# Editing a minibinder against chloroplast translation initiation factor IF-1

Target, chloroplast translation initiation factor IF-1: MQEVVFLPLFITHNLSNGKFRVKLENGVQVIAHLSGKIRQNRIKIVVGDKVTVELSPYDLTKGRIVYRHREI

Starting minibinder: MSGSERRRRARLIAEMLETLRQLYELKRRARRAVGDDPEYQRRVSRSFAILLAITFRLFNKENGGDLRFVLPAVARQAARYEAREAAEQ

This is the structural model for those sequences.
Amino acid sequence: MQEVVFLPLFITHNLSNGKFRVKLENGVQVIAHLSGKIRQNRIKIVVGDKVTVELSPYDLTKGRIVYRHREI
Amino acid sequence: MSGSERRRRARLIAEMLETLRQLYELKRRARRAVGDDPEYQRRVSRSFAILLAITFRLFNKENGGDLRFVLPAVARQAARYEAREAAEQ
């Protein structure tokens, strides 16, 4: 029984090994890792990117980056 | 304490209180998502406490450290959120 919370977030730091610090628009920060889909599609993530992060309600301290938004 | 430092402190308190509001909203969403099972409710509460601690630490680091002056206001507001949650049970 798992539900996912999607939040619009910005990458603030690259922490290496596919981990990033991401910041909600209100200043809350979580550690997030790239999803397998992002890695398979070789999507590059840089500081300042707007992303969608899945959080598990069972562990609010970690997220998974599932989508990178484009400006257009 | 100078007037500019007083204004800086007020701004940081307001930022942390807004961050706290958003954290408790996230907690509420998670609590609804896991349902009524007490074990899952405890897991949400434990991970929330860790997230809150991490958030304060990062906020403190980003703002030059020694932001203990925000804690009384944050603690008071957190107690209000916690009381509201207890009343919902």
């Amino acid at each position: 029984m798992q539900e996912v919370v999607f939040l619009p977030l910005f990458i603030t730091h690259n922490l290496s090994n596919g981990k990033f610090r991401v910041k909600l628009e209100n200043g809350v920060q979580v550690i997030a890792h790239l999803s397998g889909k992002i890695r398979q599609n070789r999507i590059k993530i840089v500081v300042g990117d707007k992303v969608t992060v899945e959080l598990s309600p069972y562990d609010l301290t970690k997220g998974r980056i599932v989508y990178r938004h484009r400006e257009i | 304490m100078s007037g500019s430092e007083r204004r800086r402190r007020a701004r940081l308190i307001a930022e942390m209180l807004e961050t706290l509001r958003q954290l408790y909203e996230l907690k509420r969403r998670a609590r609804r998502a896991v349902g009524d099972d007490p074990e899952y409710q405890r897991r949400v509460s434990r991970s929330f406490a860790i997230l809150l601690a991490i958030t304060f630490r990062l906020f403190n680091k980003e703002n030059g450290g020694d932001l203990r002056f925000v804690l009384p206001a944050v603690a008071r507001q957190a107690a209000r959120y916690e009381a509201r949650e207890a009343a919902e049970q």

Every structure and every change in binding described here is predicted, not measured.

## R29S + V34Y

How would binding to the target shift if the binder took on R29S + V34Y?

Prediction: It would likely weaken sharply. In helix 1 of the starting binder, the first parent, Arg29 grazes target Val5, Phe6 and Leu7, while Val34 rests on target Pro57 and Tyr58. The mutant cannot be placed reliably on the target. Tyrosine may be too bulky for valine's spot, but the effects of the two edits cannot be separated. Neither is kept.

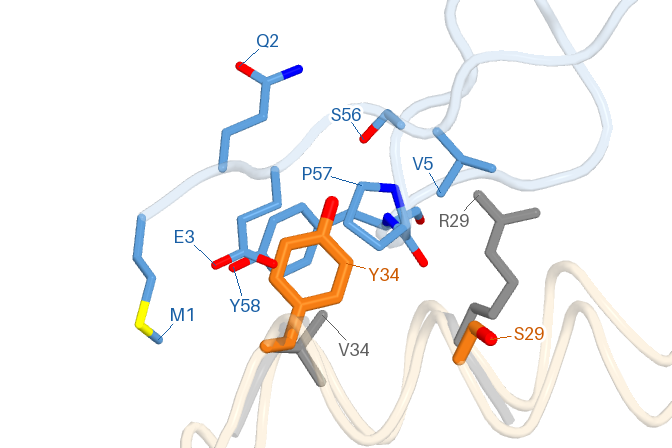
R29S + V34Y laid onto the parent's pose, with old side chains gray, new ones orange and target residues blue, including Val5, Pro57 and Tyr58. Here and below, any dashes link polar atoms that lie close in one sampled model; the text goes by what most predictions agree on, which may be fewer bonds.

## R29L

What is the likely effect of R29L?

Prediction: Likely a loss in binding. Leucine replaces a long, charged binder side chain that only brushes target Val5, Phe6 and Leu7, and the bound arrangement becomes uncertain. Such light contacts do not explain the loss. The parent stays.

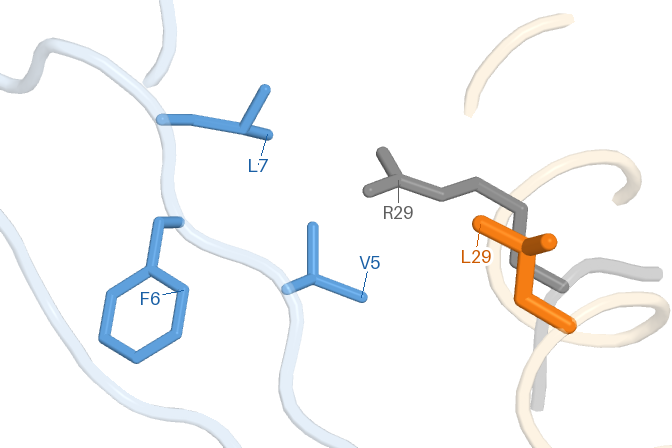
R29L beside target Val5, Phe6 and Leu7.

## R43K + S47G

What is the binding outcome of R43K + S47G?

Prediction: A large reduction is expected. On binder helix 2, Arg43 lies against target Tyr58, while Ser47 touches target Asp59 and Leu60 and hydrogen-bonds to the Leu60 backbone. No dependable complex emerges for the mutant. Glycine removes the hydroxyl and tends to loosen helices, a plausible cause, although the lysine may contribute. Both edits are dropped.

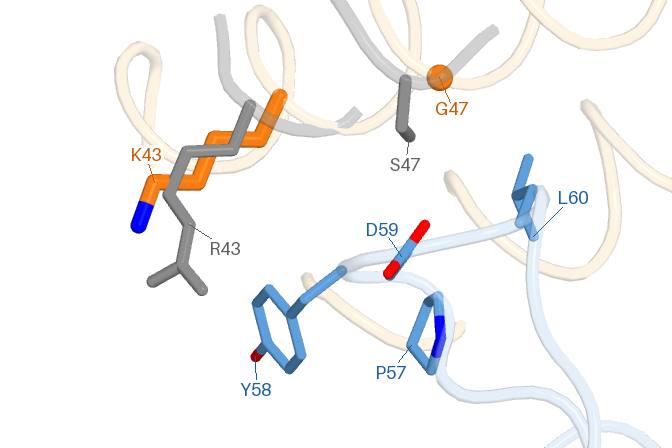
R43K + S47G by target Pro57, Tyr58, Asp59 and Leu60.

## A79L

How would you characterise the impact of A79L on the bound state?

Prediction: The modelled bound state is destabilised. Binder Ala79, in helix 3, has no lasting contact with the target, and the mutant's placement is unclear. The interface offers no explanation; perhaps leucine disturbs the binder's own packing. Ala79 stays.

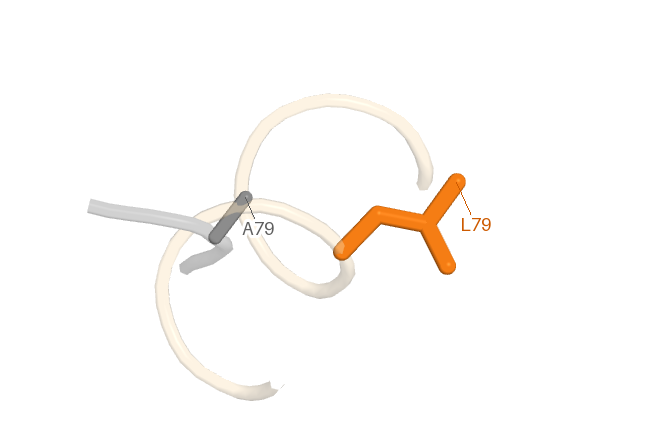
A79L, with no target residue near enough to draw.

## Y40K

How would binding shift if the binder took on Y40K?

Prediction: It would probably strengthen. Binder Tyr40, in helix 2, leans on target Tyr58. Lysine preserves that contact and adds a salt bridge to target Glu3, plausibly because it combines a hydrocarbon stem with a positive tip. Elsewhere, binder Arg29 gains a hydrogen bond to the target's Phe6 backbone and binder Val44 meets target Pro57 and Tyr58, while binder Ala33 and Ser47 let go of target Pro57 and Asp59, respectively. This mutant becomes the parent.

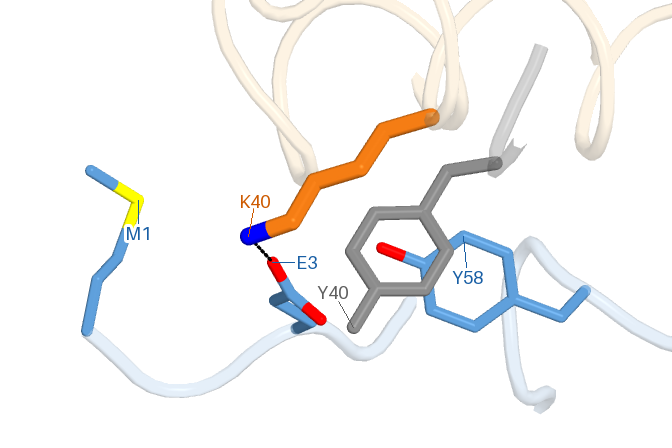
Y40K with target Met1, Glu3 and Tyr58.

## L26F

What effect is L26F likely to have?

Prediction: Likely a large loss in binding. Binder Leu26, in helix 1, nestles among target Leu7, Leu55 and Leu60. With phenylalanine, no clear binding position is found. Both residues are hydrophobic, so the rigid ring's shape may be what suits this cluster poorly. Leu26 is retained.

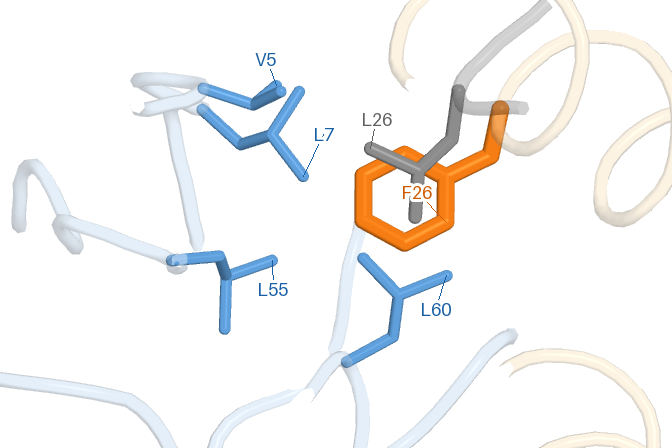
L26F among target Val5, Leu7, Leu55 and Leu60.

## Q22M + L51T

What does Q22M + L51T do to binding?

Prediction: A steep reduction is expected. Binder Gln22, in helix 1, hydrogen-bonds to target Asn26, and binder Leu51, in helix 2, contacts target Val28, Leu60 and Thr61. The mutant has no trustworthy placement. Methionine lacks glutamine's amide, and threonine is more polar than leucine, so either edit could be responsible. The parent stands.

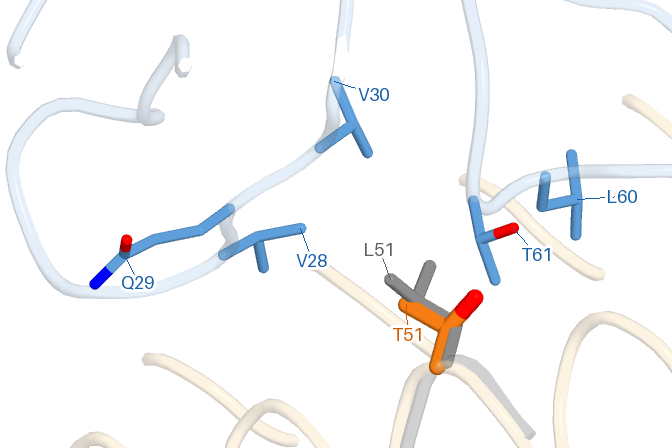
L51T, with the mutant laid onto the parent's pose, near target Val28, Leu60 and Thr61.

## T55N

How does T55N affect the bound state?

Prediction: The modelled bound state is stabilised. Binder Thr55, in helix 2, only skims target Val28. Asparagine hydrogen-bonds to the backbone of target Gln29, suggesting that its amide reaches a strand that threonine's shorter side chain cannot engage. Binder Thr19 also gains contact with target Val28, while binder Val44 leaves target Tyr58. T55N joins Y40K in the parent.

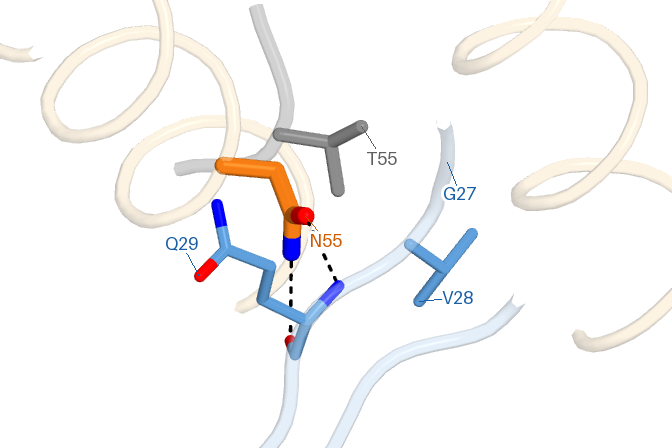
T55N alongside target Gly27, Val28 and Gln29.

## L51N

How would binding change if the parent took on L51N?

Prediction: It would likely weaken greatly. Binder Leu51 sits against target Leu60 and Thr61, and with asparagine the complex is poorly defined. A likely reason is that the amide would give up water in a largely nonpolar spot without finding replacement hydrogen bonds. The edit is discarded.

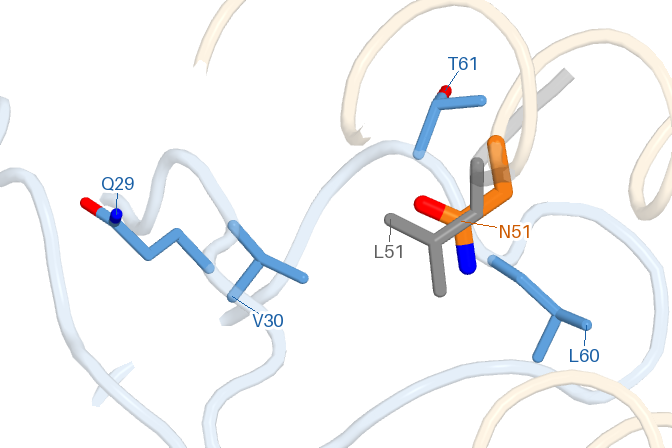
L51N near target Gln29, Val30, Leu60 and Thr61.

## T19W + S47V

What is the likely effect of T19W + S47V?

Prediction: Likely a heavy loss in binding. Binder Thr19, in helix 1, lies against target Gly27 and Val28. Binder Ser47 touches target Tyr58 and Leu60 and hydrogen-bonds to the backbone of Asp59 and Leu60. The mutant settles into no convincing position. Tryptophan may crowd the strand, and valine's side chain cannot make serine's bonds, but neither edit is tested alone. The parent is unchanged.

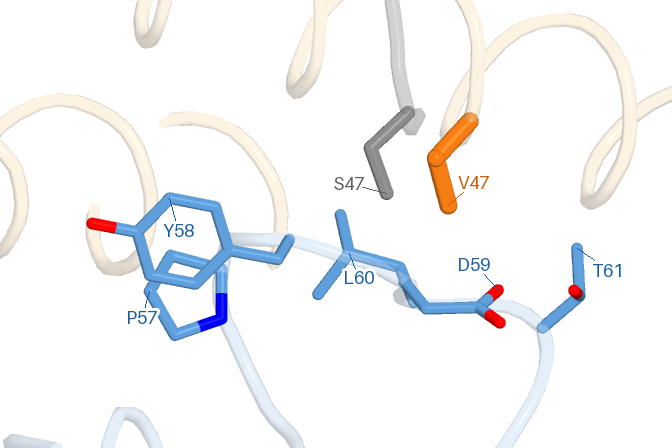
S47V by the target loop from Pro57 to Thr61.

## L51A

What is the binding outcome of L51A?

Prediction: No meaningful shift is expected. Binder Ala51 still touches target Leu60 but no longer reaches Thr61. Binder Val44 regains target Tyr58, while binder Leu26 and Ser47 lose packing against target Leu55 and Leu60, respectively. Compared with L51N, this suggests that staying nonpolar matters more here than size. The parent keeps Leu51.

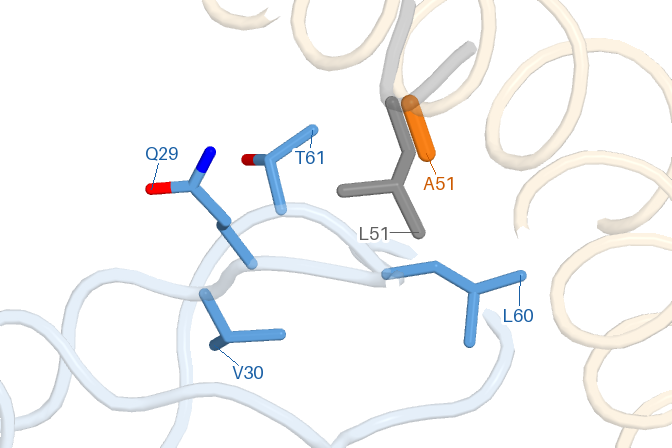
L51A with target Gln29, Val30, Leu60 and Thr61.

## R29L + I54F

How would you characterise the impact of R29L + I54F on the bound state?

Prediction: The computed bound state is stabilised. Binder Leu29 keeps arginine's contact with target Val5 but gives up its hydrogen bond to the Phe6 backbone. In helix 2, binder Ile54 rests on target Thr61, whereas Phe54 reaches target Ile31, a nonpolar partner for its ring. Binder Ser47 adds a hydrogen bond to the target's Pro57 backbone, and binder Leu58 meets target Arg21. R29L alone fares worse on the starting design, which points toward Phe54, though the different parent leaves this unproven. Both edits enter the parent.

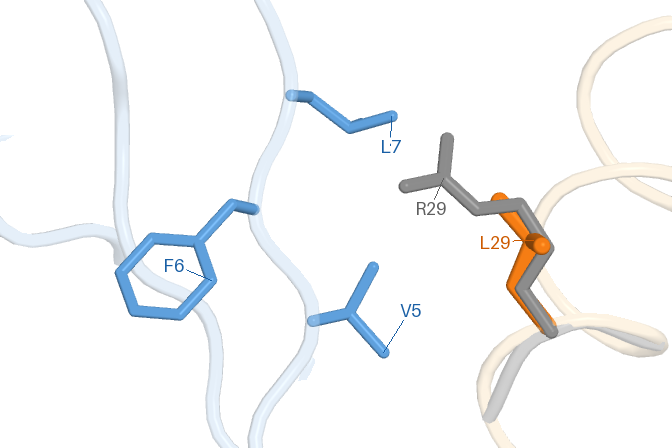
R29L next to target Val5, Phe6 and Leu7.

## A33V

How would binding shift with A33V?

Prediction: It would probably stay about the same. Binder Ala33, in helix 1, lies just within reach of target Glu3, Val4, Val5 and Pro57. Valine fits against Glu3 and Pro57, but binder Val34 loses target Glu3 and binder Ser47 loses its bond to the Pro57 backbone. The gains and losses may cancel. Ala33 stays.

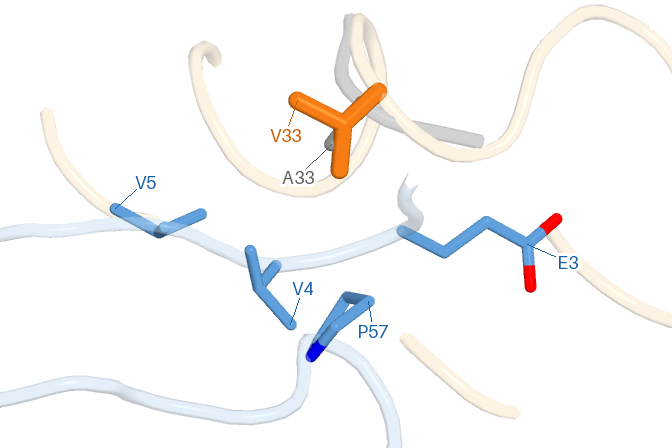
A33V near target Glu3, Val4, Val5 and Pro57.

## Q22A + A30E

What effect is Q22A + A30E likely to have?

Prediction: Likely a large loss in binding. In this parent, Gln22 touches target Leu24 and hydrogen-bonds to the Val28 backbone; alanine only contacts target Asn26. Binder Ala30, in helix 1, fits against target Pro57 and Leu60. Glutamate keeps both and adds target Val5, placing a charge among nonpolar groups. Binder Leu26 loses target Leu7 and Leu60, and binder Thr19 loses target Val28. The missing bond, the charge or both could be costly. Neither edit is kept.

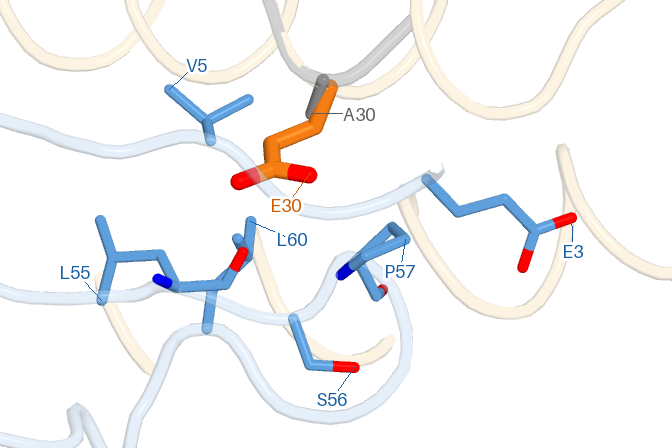
A30E among target residues including Val5, Pro57 and Leu60.

## K40I

What does K40I do to binding?

Prediction: A large reduction is expected. Binder Ile40 still contacts target Tyr58 but cannot form the salt bridge with Glu3, suggesting that lysine's charge matters. Binder Gln22 also loses target Leu24 and Val28, and binder Leu26 loses target Leu7. A new hydrogen bond from binder Arg43 to the Tyr58 backbone and contact between binder Ser47 and target Asp59 apparently cannot compensate. Lys40 stays.

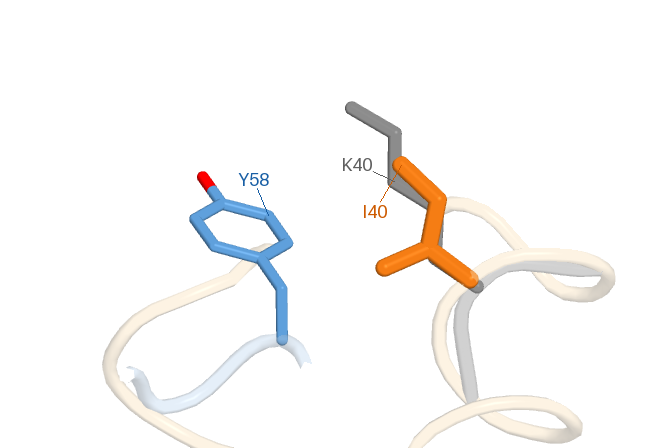
K40I by target Tyr58, with the parent laid onto the mutant's pose.

## F54L

How does F54L affect the bound state?

Prediction: The modelled bound state is destabilised. Binder Phe54 rests on target Ile31, whereas leucine merely grazes target Thr61. Binder Thr19 and Asn55 also lose their packing against target Val28. Neither leucine nor the original isoleucine engages Ile31, so the ring's reach appears useful. Phe54 is retained.

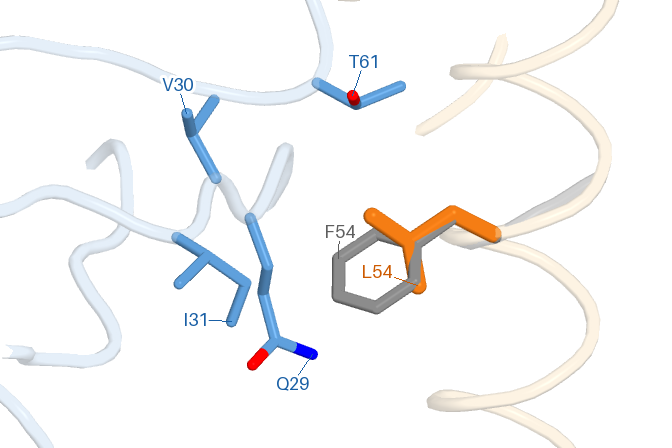
F54L with target Gln29, Val30, Ile31 and Thr61.

## K40A

How would binding shift if the binder took on K40A?

Prediction: It would likely weaken. Binder Ala40 touches target Tyr58, but the Glu3 salt bridge disappears, again the probable cause. Binder Leu26 loses target Leu7 and Leu60, and binder Leu29 loses target Val5, while binder Ala33 and Ser47 pick up target Pro57 and Asp59, respectively. The contacts do not settle why alanine costs less than isoleucine. The parent stands.

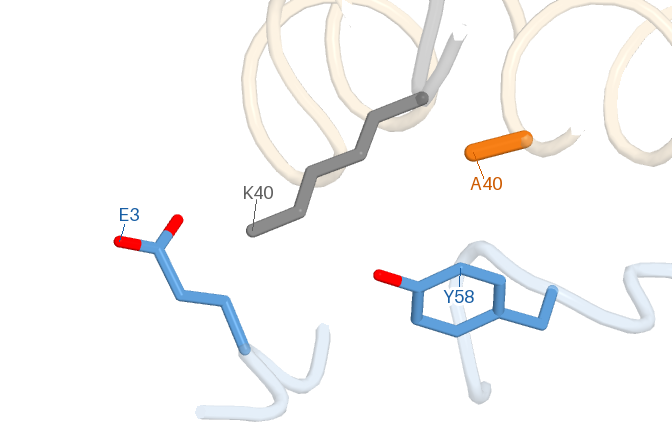
K40A with target Glu3 and Tyr58.

## L26F

What is the likely effect of L26F on the current parent?

Prediction: Likely a loss in binding. Binder Phe26 keeps leucine's contact with target Leu7 but trades Leu55 and Leu60 for target Leu24 and Val28. Binder Ser47 also loses its bond to the target's Pro57 backbone. The penalty is milder than before, yet on both parents leucine seems the better shape. The edit is dropped.

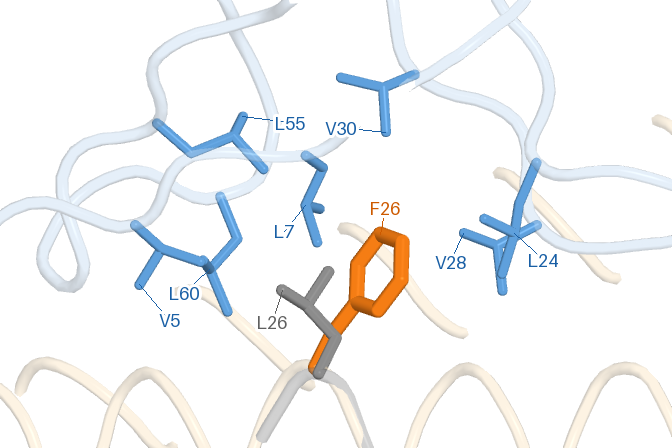
L26F among target residues including Leu7, Leu24, Val28, Leu55 and Leu60.

## R29L + Y40K + I54F + T55N

The best design overall carries these four edits and is predicted to bind far better than the start, with a confidently modelled interface.

Final minibinder: MSGSERRRRARLIAEMLETLRQLYELKRLARRAVGDDPEKQRRVSRSFAILLAFNFRLFNKENGGDLRFVLPAVARQAARYEAREAAEQ

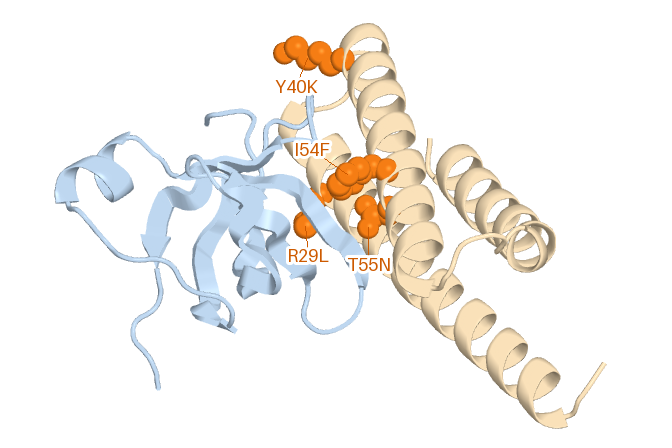
The whole final complex, with the target pale blue, the binder pale orange and side chains that differ from the start as orange spheres.

## What this target wants from a binder

The predictions favor a closely fitted nonpolar centre. Binder Leu26 suits the target's cluster of Leu7, Leu55 and Leu60, with small Ala30 and Val34 against target Pro57. Binder position 54 does best with an aromatic ring that reaches target Ile31. Position 51 accepts leucine or alanine, and position 33 alanine or valine.

Around that centre, they favor polar side chains with definite partners: lysine at binder position 40 for target Glu3, and asparagine at 55 for the target's Gln29 backbone. Binder Ser47 and Gln22 also bond to the target's backbone and look worth keeping, though they are changed only in paired edits.

The predictions argue against phenylalanine at binder position 26, an uncharged residue at 40, a polar one at 51 and leucine at 79. More tentatively, the paired edits caution against large aromatics at 19 or 34, a negative charge at 30 and removing the hydroxyl at 47.